# Tuning a nanobody against a bacterial ACT domain protein

The target is a bacterial protein containing an ACT domain, a small fold often involved in sensing metabolites. The binding site spreads over several strands and the loops and helices beside them, mixing hydrophobic and charged side chains.

Target sequence: MVAKQLSIFLENKSGRLTEVTEVLAKEGVNLSALCIAENADFGILRGIVSEPDKAYKALKDNHFAVNVTDVVGISCPNIPGSLSKVLRFLSDEGVFIEYMYSFANGNTANVIIRPNDMENCIRVLTEKKVDLLAASDLYKL

Starting nanobody (VHH), 115 residues: EVQLVESGGGLVQTGDSLRLSCAASGSLSGIWLMAWFRQAPGKQRELVARVDDDGNTKYADFAKVRFTISRDTAKQTVYLQMSSLRPEDTAVYYCAVFDGDNLYWGQGTQVTVSS

Co-folded model of the target and the binder:
Amino acid sequence: MVAKQLSIFLENKSGRLTEVTEVLAKEGVNLSALCIAENADFGILRGIVSEPDKAYKALKDNHFAVNVTDVVGISCPNIPGSLSKVLRFLSDEGVFIEYMYSFANGNTANVIIRPNDMENCIRVLTEKKVDLLAASDLYKL
Amino acid sequence: EVQLVESGGGLVQTGDSLRLSCAASGSLSGIWLMAWFRQAPGKQRELVARVDDDGNTKYADFAKVRFTISRDTAKQTVYLQMSSLRPEDTAVYYCAVFDGDNLYWGQGTQVTVSS
């Protein structure tokens, strides 16, 4: 199941992340999962939101640089070795992961993956019976 | 491999103009954002201007009046037109490109503005 992720360029200016969250709140859009890659020069917010198309338009209308990227979400047990087993399945089939981020939810871990080859990634995960999250489930986290 | 090649820097006088260019080449799946940063000696690198895939621009306060960013999508090239240059604009100017997944930096081009 392919989900939409937003990537938002954050100028190294005080309050820019707050402004993003305020724009989303005004539109009634929830930010289900996020990660931030940040340095002294700028930040990139990557996130899953409840209504990707609505959020994209609202952020563009508020003059943010924003991009939409396809990602896949999986659920695995929150125990040692469960993620490494999945990553081994992908690497053995030549699937390269551009980046990923994860968060625990009790006894499970939800993992967002950006692969270089989405079709092959989904094929391998499906063949190995990995729990693929529906896009709609990702948006409701 | 992605390569960014900046050009157009040099030594100029106060009040002069320069046009920087940066050509992106290699395996890019798409470019959502192109930007110019600069780093003066002893200072942190700072954003000068950026332009997104819709042509929307944003500038640092010091650049709003005197600098213009533009891009040629067909050539995968970004430009920085700098006018009314001042000694405080002396810095290495870096091109940056975002393809949605990754950030790429150029090697930088020196701009030196003498009084």

Residues are numbered sequentially along each chain, without an antibody numbering scheme, and every mutation is in the nanobody. All structures and outcomes here are computed, not measured.

## 1. What happens when all three CDRs change at once?

The first trial is Leu33Tyr + Asp52Gly + Gly100Leu. In CDR1, Leu33 rests on target Phe9 and Ala65. In CDR2, Asp52 forms a salt bridge with target Lys60, while Gly100 in CDR3 only grazes the surface.

The calculation disfavors the trio. The nanobody shifts, Tyr33 leaves Phe9, and binder Trp32 loses several contacts. Leu100 gains a backbone hydrogen bond to target Asn67, but Gly52 holds nothing. No single mutation can be blamed.

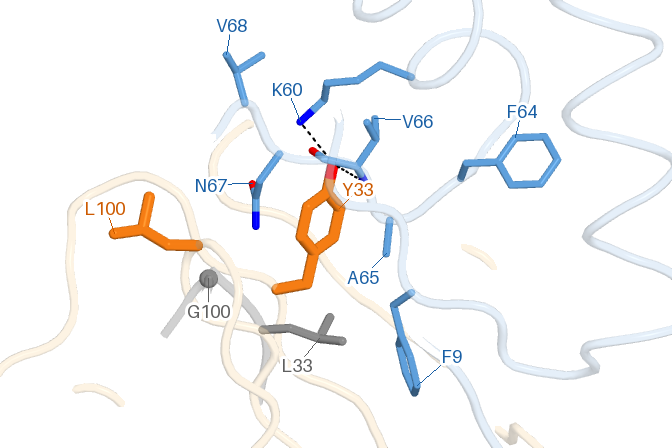
Leu33Tyr and Gly100Leu near target Phe9, Lys60, Ala65 and Asn67, with old side chains gray, new ones orange and target residues blue. Here and below, any dashes link polar atoms that lie close in one sampled model; the discussion ignores those that don't recur across predictions.

## 2. How does glycine do at position 50?

Arg50Gly removes a CDR2 side chain that lies against target Phe9, pairs with Glu11 and hydrogen bonds to the His63 backbone.

It ranks far worse, and no reliable pose emerges. The likely reason is that glycine can replace none of those three interactions.

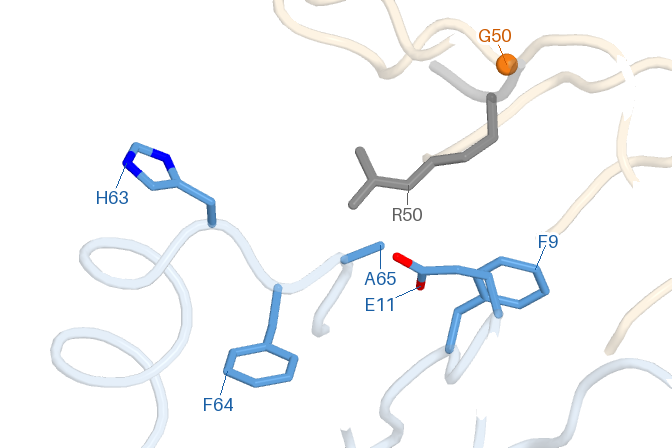
Arg50Gly beside target Phe9, Glu11 and His63.

## 3. What does methionine do at position 33?

Leu33Met puts a flexible, unbranched chain in place of the leucine touching target Phe9 and Ala65.

This is expected to hurt a great deal. Met33 keeps Phe9 but loses Ala65, and binder Asp52 loses its salt bridge to target Lys60. Shape seems to matter here as well as hydrophobicity.

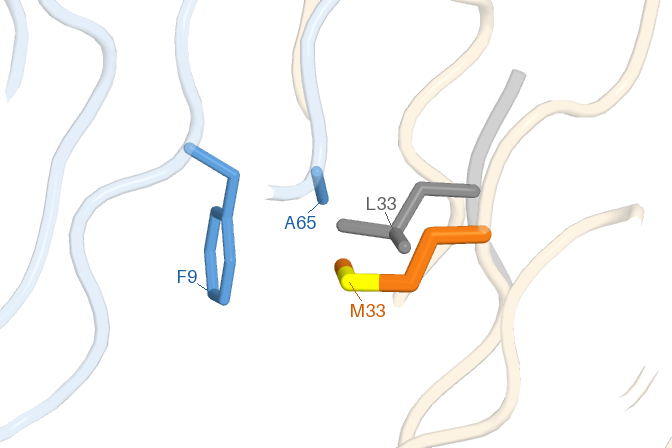
Leu33Met with target Phe9 and Ala65.

## 4. What if position 30 gains a side chain?

Gly30Asn changes a CDR1 residue that has no lasting contact with the target.

The calculation favors it, making this the best design so far. Asn30 hydrogen bonds to target Asn67. Amides can both donate and accept hydrogen bonds, and this one probably adds an attachment where there was none.

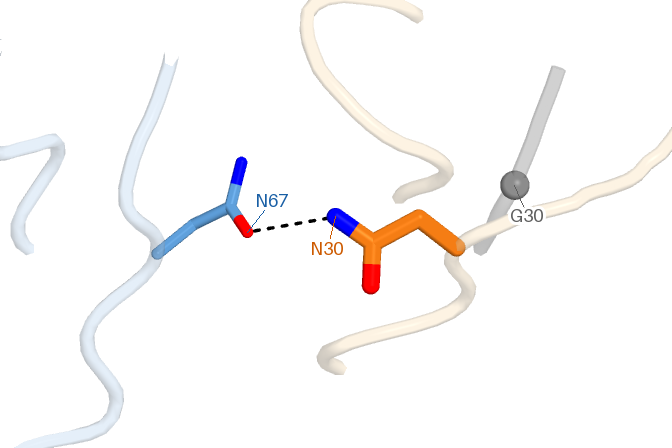
Gly30Asn next to target Asn67.

## 5. How do three larger residues fare in CDR2 and CDR3?

Next is Asp52His + Phe98Trp + Gly100Arg. Asp52 contacts target Lys60 and Ala65, Phe98 sits against target Phe9, Phe42 and Ile44, and Gly100 brushes target Asn67.

The combination ranks worse. His52 hydrogen bonds to the target's Val66 backbone, but both it and binder Asp53 are left without a salt bridge to Lys60. Trp98 misses Ile44, and Arg100 sits near the equally positive target Arg114. Any of these could contribute.

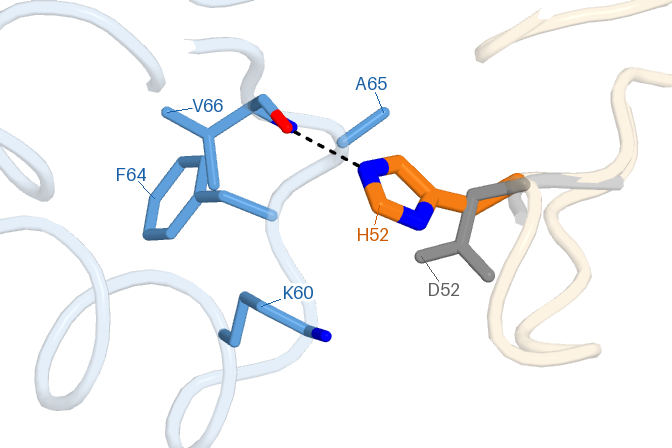
Asp52His among target Lys60, Phe64, Ala65 and Val66.

## 6. What does tyrosine at 33 do alone?

Leu33Tyr returns by itself, replacing the leucine on target Phe9 and Ala65.

It is strongly disfavored. Tyr33 keeps Ala65 and hydrogen bonds to the target's Phe64 backbone, but leaves Phe9. The pose moves, costing binder Asn30 its hydrogen bond and Trp32 its contacts with Phe9 and Ala65. The ring may be too bulky for the space.

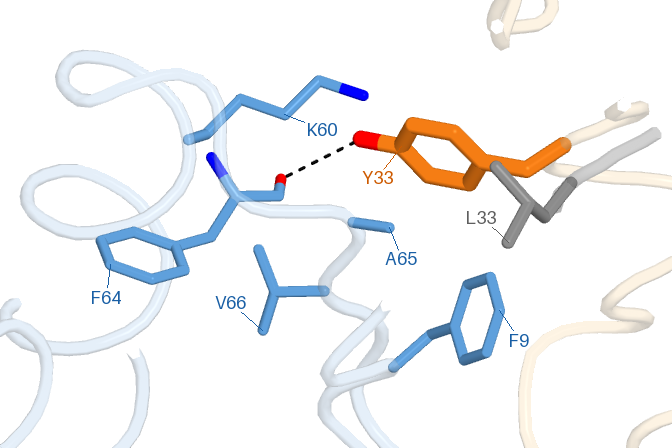
Leu33Tyr near target Phe9, Phe64 and Ala65.

## 7. What follows from recasting positions 30, 32 and 50?

This trial is Asn30Thr + Trp32Glu + Arg50Tyr. Asn30 bonds to target Asn67, Trp32 covers target Phe9 and Ala65 through Asn67, and Arg50 holds target Glu11 and the His63 backbone.

The result ranks far worse. In a shifted pose, Thr30 has no stable partner, Glu32 hardly reaches the target, and Tyr50 simply leans on Phe9. Losing a broad aromatic surface and a salt bridge plausibly hurts, though their effects cannot be separated.

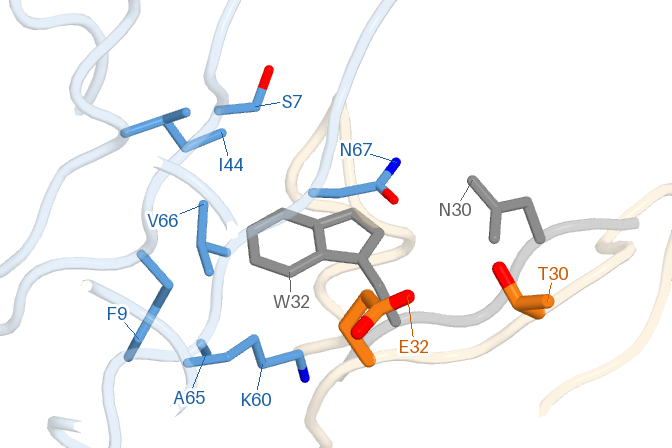
Trp32Glu and Asn30Thr near target Phe9, Ala65, Val66 and Asn67.

## 8. How does valine compare at position 33?

Leu33Val shortens the side chain spanning target Phe9 and Ala65 by one carbon.

The calculation disfavors it. Val33 reaches only Phe9, and binder Asn30 loses its hydrogen bond. Methionine, tyrosine and valine each give up one of leucine's two partners, suggesting that this position needs to touch both.

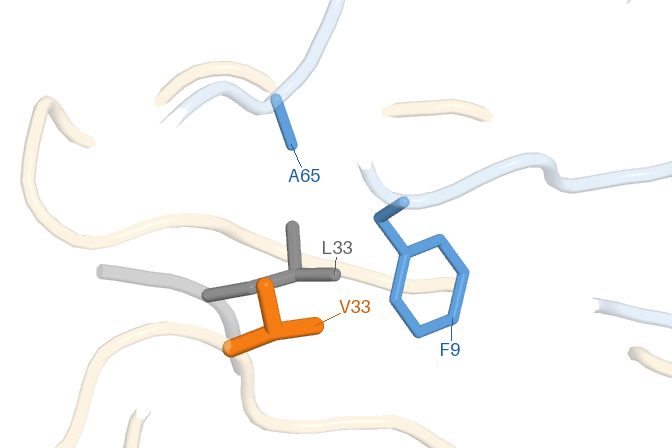
Leu33Val with target Phe9 and Ala65.

## 9. What do two tyrosines and an arginine do in CDR2?

The mutations are Asp54Tyr + Asn56Tyr + Lys58Arg. Asp54 pairs with target Lys60, Asn56 skims target Lys60 and His63, and Lys58 lies near the like charge of target Arg16.

Together they are expected to help, and all three join the best design so far. Binder Tyr54 lies against Lys60 and binder Tyr56 against His63. Arg58 remains near Arg16, but forms a salt bridge with target Glu11, hydrogen bonds to the Asn62 backbone and touches Phe64. The wider contact probably outweighs the lost salt bridge, though the credit belongs to the set.

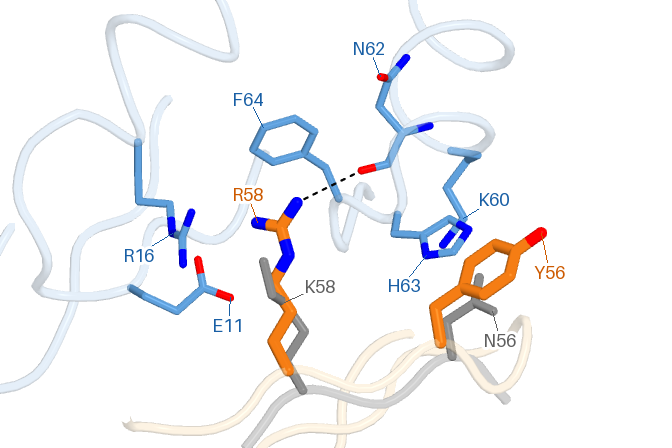
Lys58Arg and Asn56Tyr near target Glu11, Arg16, Asn62, His63 and Phe64.

## 10. Does the length of the acid at 52 matter?

Asp52Glu adds one carbon to the residue contacting target Lys60 and Ala65.

It ranks far worse. Glu52 keeps both partners, so its own contacts do not explain the drop. Elsewhere, binder Asn30, Leu33 and Leu47 each lose a contact, hinting that the longer chain disturbs the surrounding fit.

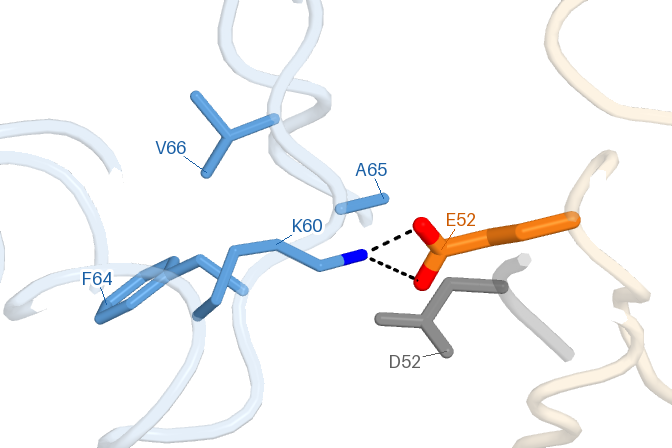
Asp52Glu beside target Lys60 and Ala65.

## 11. How does an aromatic ring fare at position 101?

Asp101Tyr replaces a CDR3 acid that forms a salt bridge with target Arg114 and both touches and hydrogen bonds to target Tyr99.

The calculation strongly disfavors it and cannot place the nanobody with confidence. A small, negative side chain appears to suit the spot beside Arg114, and tyrosine is large and neutral.

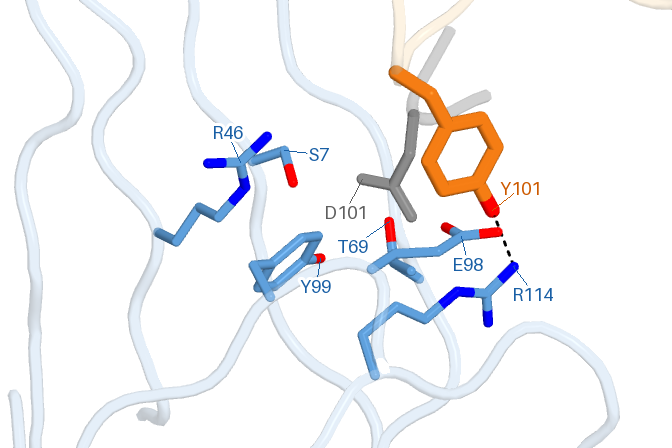
Asp101Tyr near target Tyr99 and Arg114.

## 12. What does a bigger ring do at position 56?

Tyr56Trp enlarges the binder residue resting on target His63.

The ranking is about the same, so tyrosine stays. Trp56 keeps His63 and adds a hydrogen bond to the target's Lys60 backbone, with no clear predicted benefit. Either ring seems to serve.

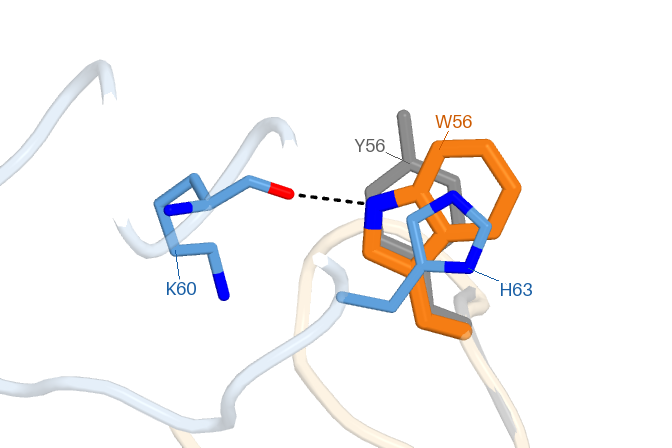
Tyr56Trp with target Lys60 and His63.

## 13. What happens with alanine at position 54?

Tyr54Ala trims the ring lying against target Lys60 to a methyl group.

This is expected to hurt. Ala54 scarcely reaches Lys60, and binder Arg58 loses its contacts with target Asn62 and Phe64. The ring probably covers the lysine's hydrocarbon stem and helps seat CDR2.

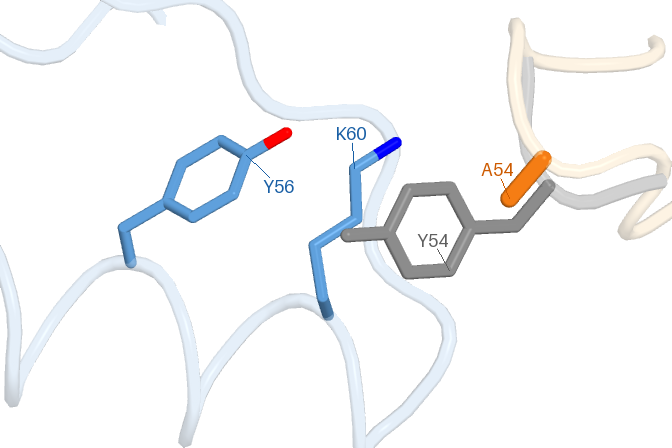
Tyr54Ala near the target's Tyr56 and Lys60.

## 14. How does valine do at position 103?

Leu103Val shortens a CDR3 residue that sits on target Phe42.

It ranks better and is carried into the best design so far. Val103 still touches Phe42. Binder Trp32 gains target Ile44 and Trp105 gains target Asp41, while binder Phe37 loses Phe42 and Arg50 loses Phe9. The smaller residue may let its neighbors settle, but the contacts give no clear explanation.

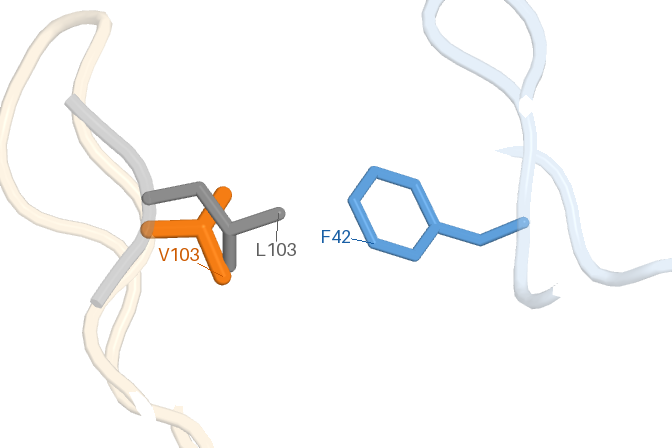
Leu103Val against target Phe42.

## 15. What does a positive charge do at position 98?

Phe98Arg replaces the CDR3 ring nestled against target Phe9 and Phe42.

The calculation disfavors it. Arg98 touches target Ile44 instead of either phenylalanine, and binder Leu33, Leu47 and Val103 each lose a contact. A charged group is probably a poor match for this hydrophobic patch.

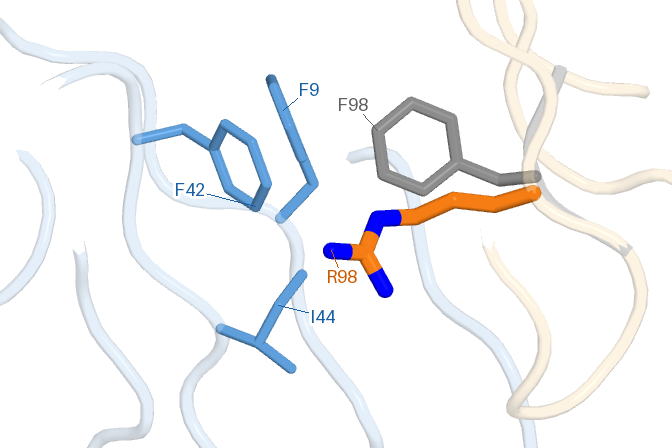
Phe98Arg among target Phe9, Phe42 and Ile44.

## The resulting design

The best design overall comes from trial 14 and carries Gly30Asn + Asp54Tyr + Asn56Tyr + Lys58Arg + Leu103Val. It ranks far better than the start, with a confidently predicted interface.

Final sequence: EVQLVESGGGLVQTGDSLRLSCAASGSLSNIWLMAWFRQAPGKQRELVARVDDYGYTRYADFAKVRFTISRDTAKQTVYLQMSSLRPEDTAVYYCAVFDGDNVYWGQGTQVTVSS

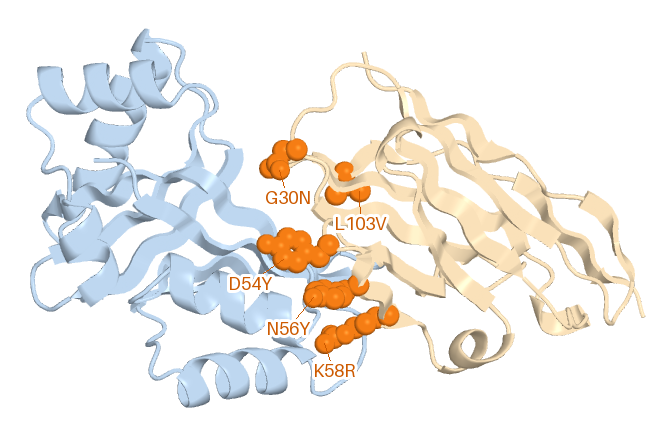
The final complex, with the target pale blue, the nanobody pale orange and side chains that differ from the start as orange spheres.

## What this target wants from a binder

The predictions favor closely fitted hydrophobic side chains over target Phe9, Phe42, Ile44 and Ala65. On the binder, that means Trp32, a leucine at 33 spanning Phe9 and Ala65, Phe98 and a compact Val103. Framework residues Phe37, Arg45, Leu47 and Trp105 add contacts, though none was varied.

Around that patch, they favor complementary polar groups: binder Arg50 and Arg58 for target Glu11, binder Asp52 and Asp53 for target Lys60, binder Asp101 for target Arg114, and binder Asn30 for target Asn67. Aromatic rings at binder positions 54 and 56 cover target Lys60 and His63.

The predictions argue against stripping Arg50 or Tyr54, swapping Asp101 for a ring, and putting arginine at 98. They also warn against assuming that similar residues are interchangeable, since Leu33Met and Asp52Glu are among the changes expected to hurt most.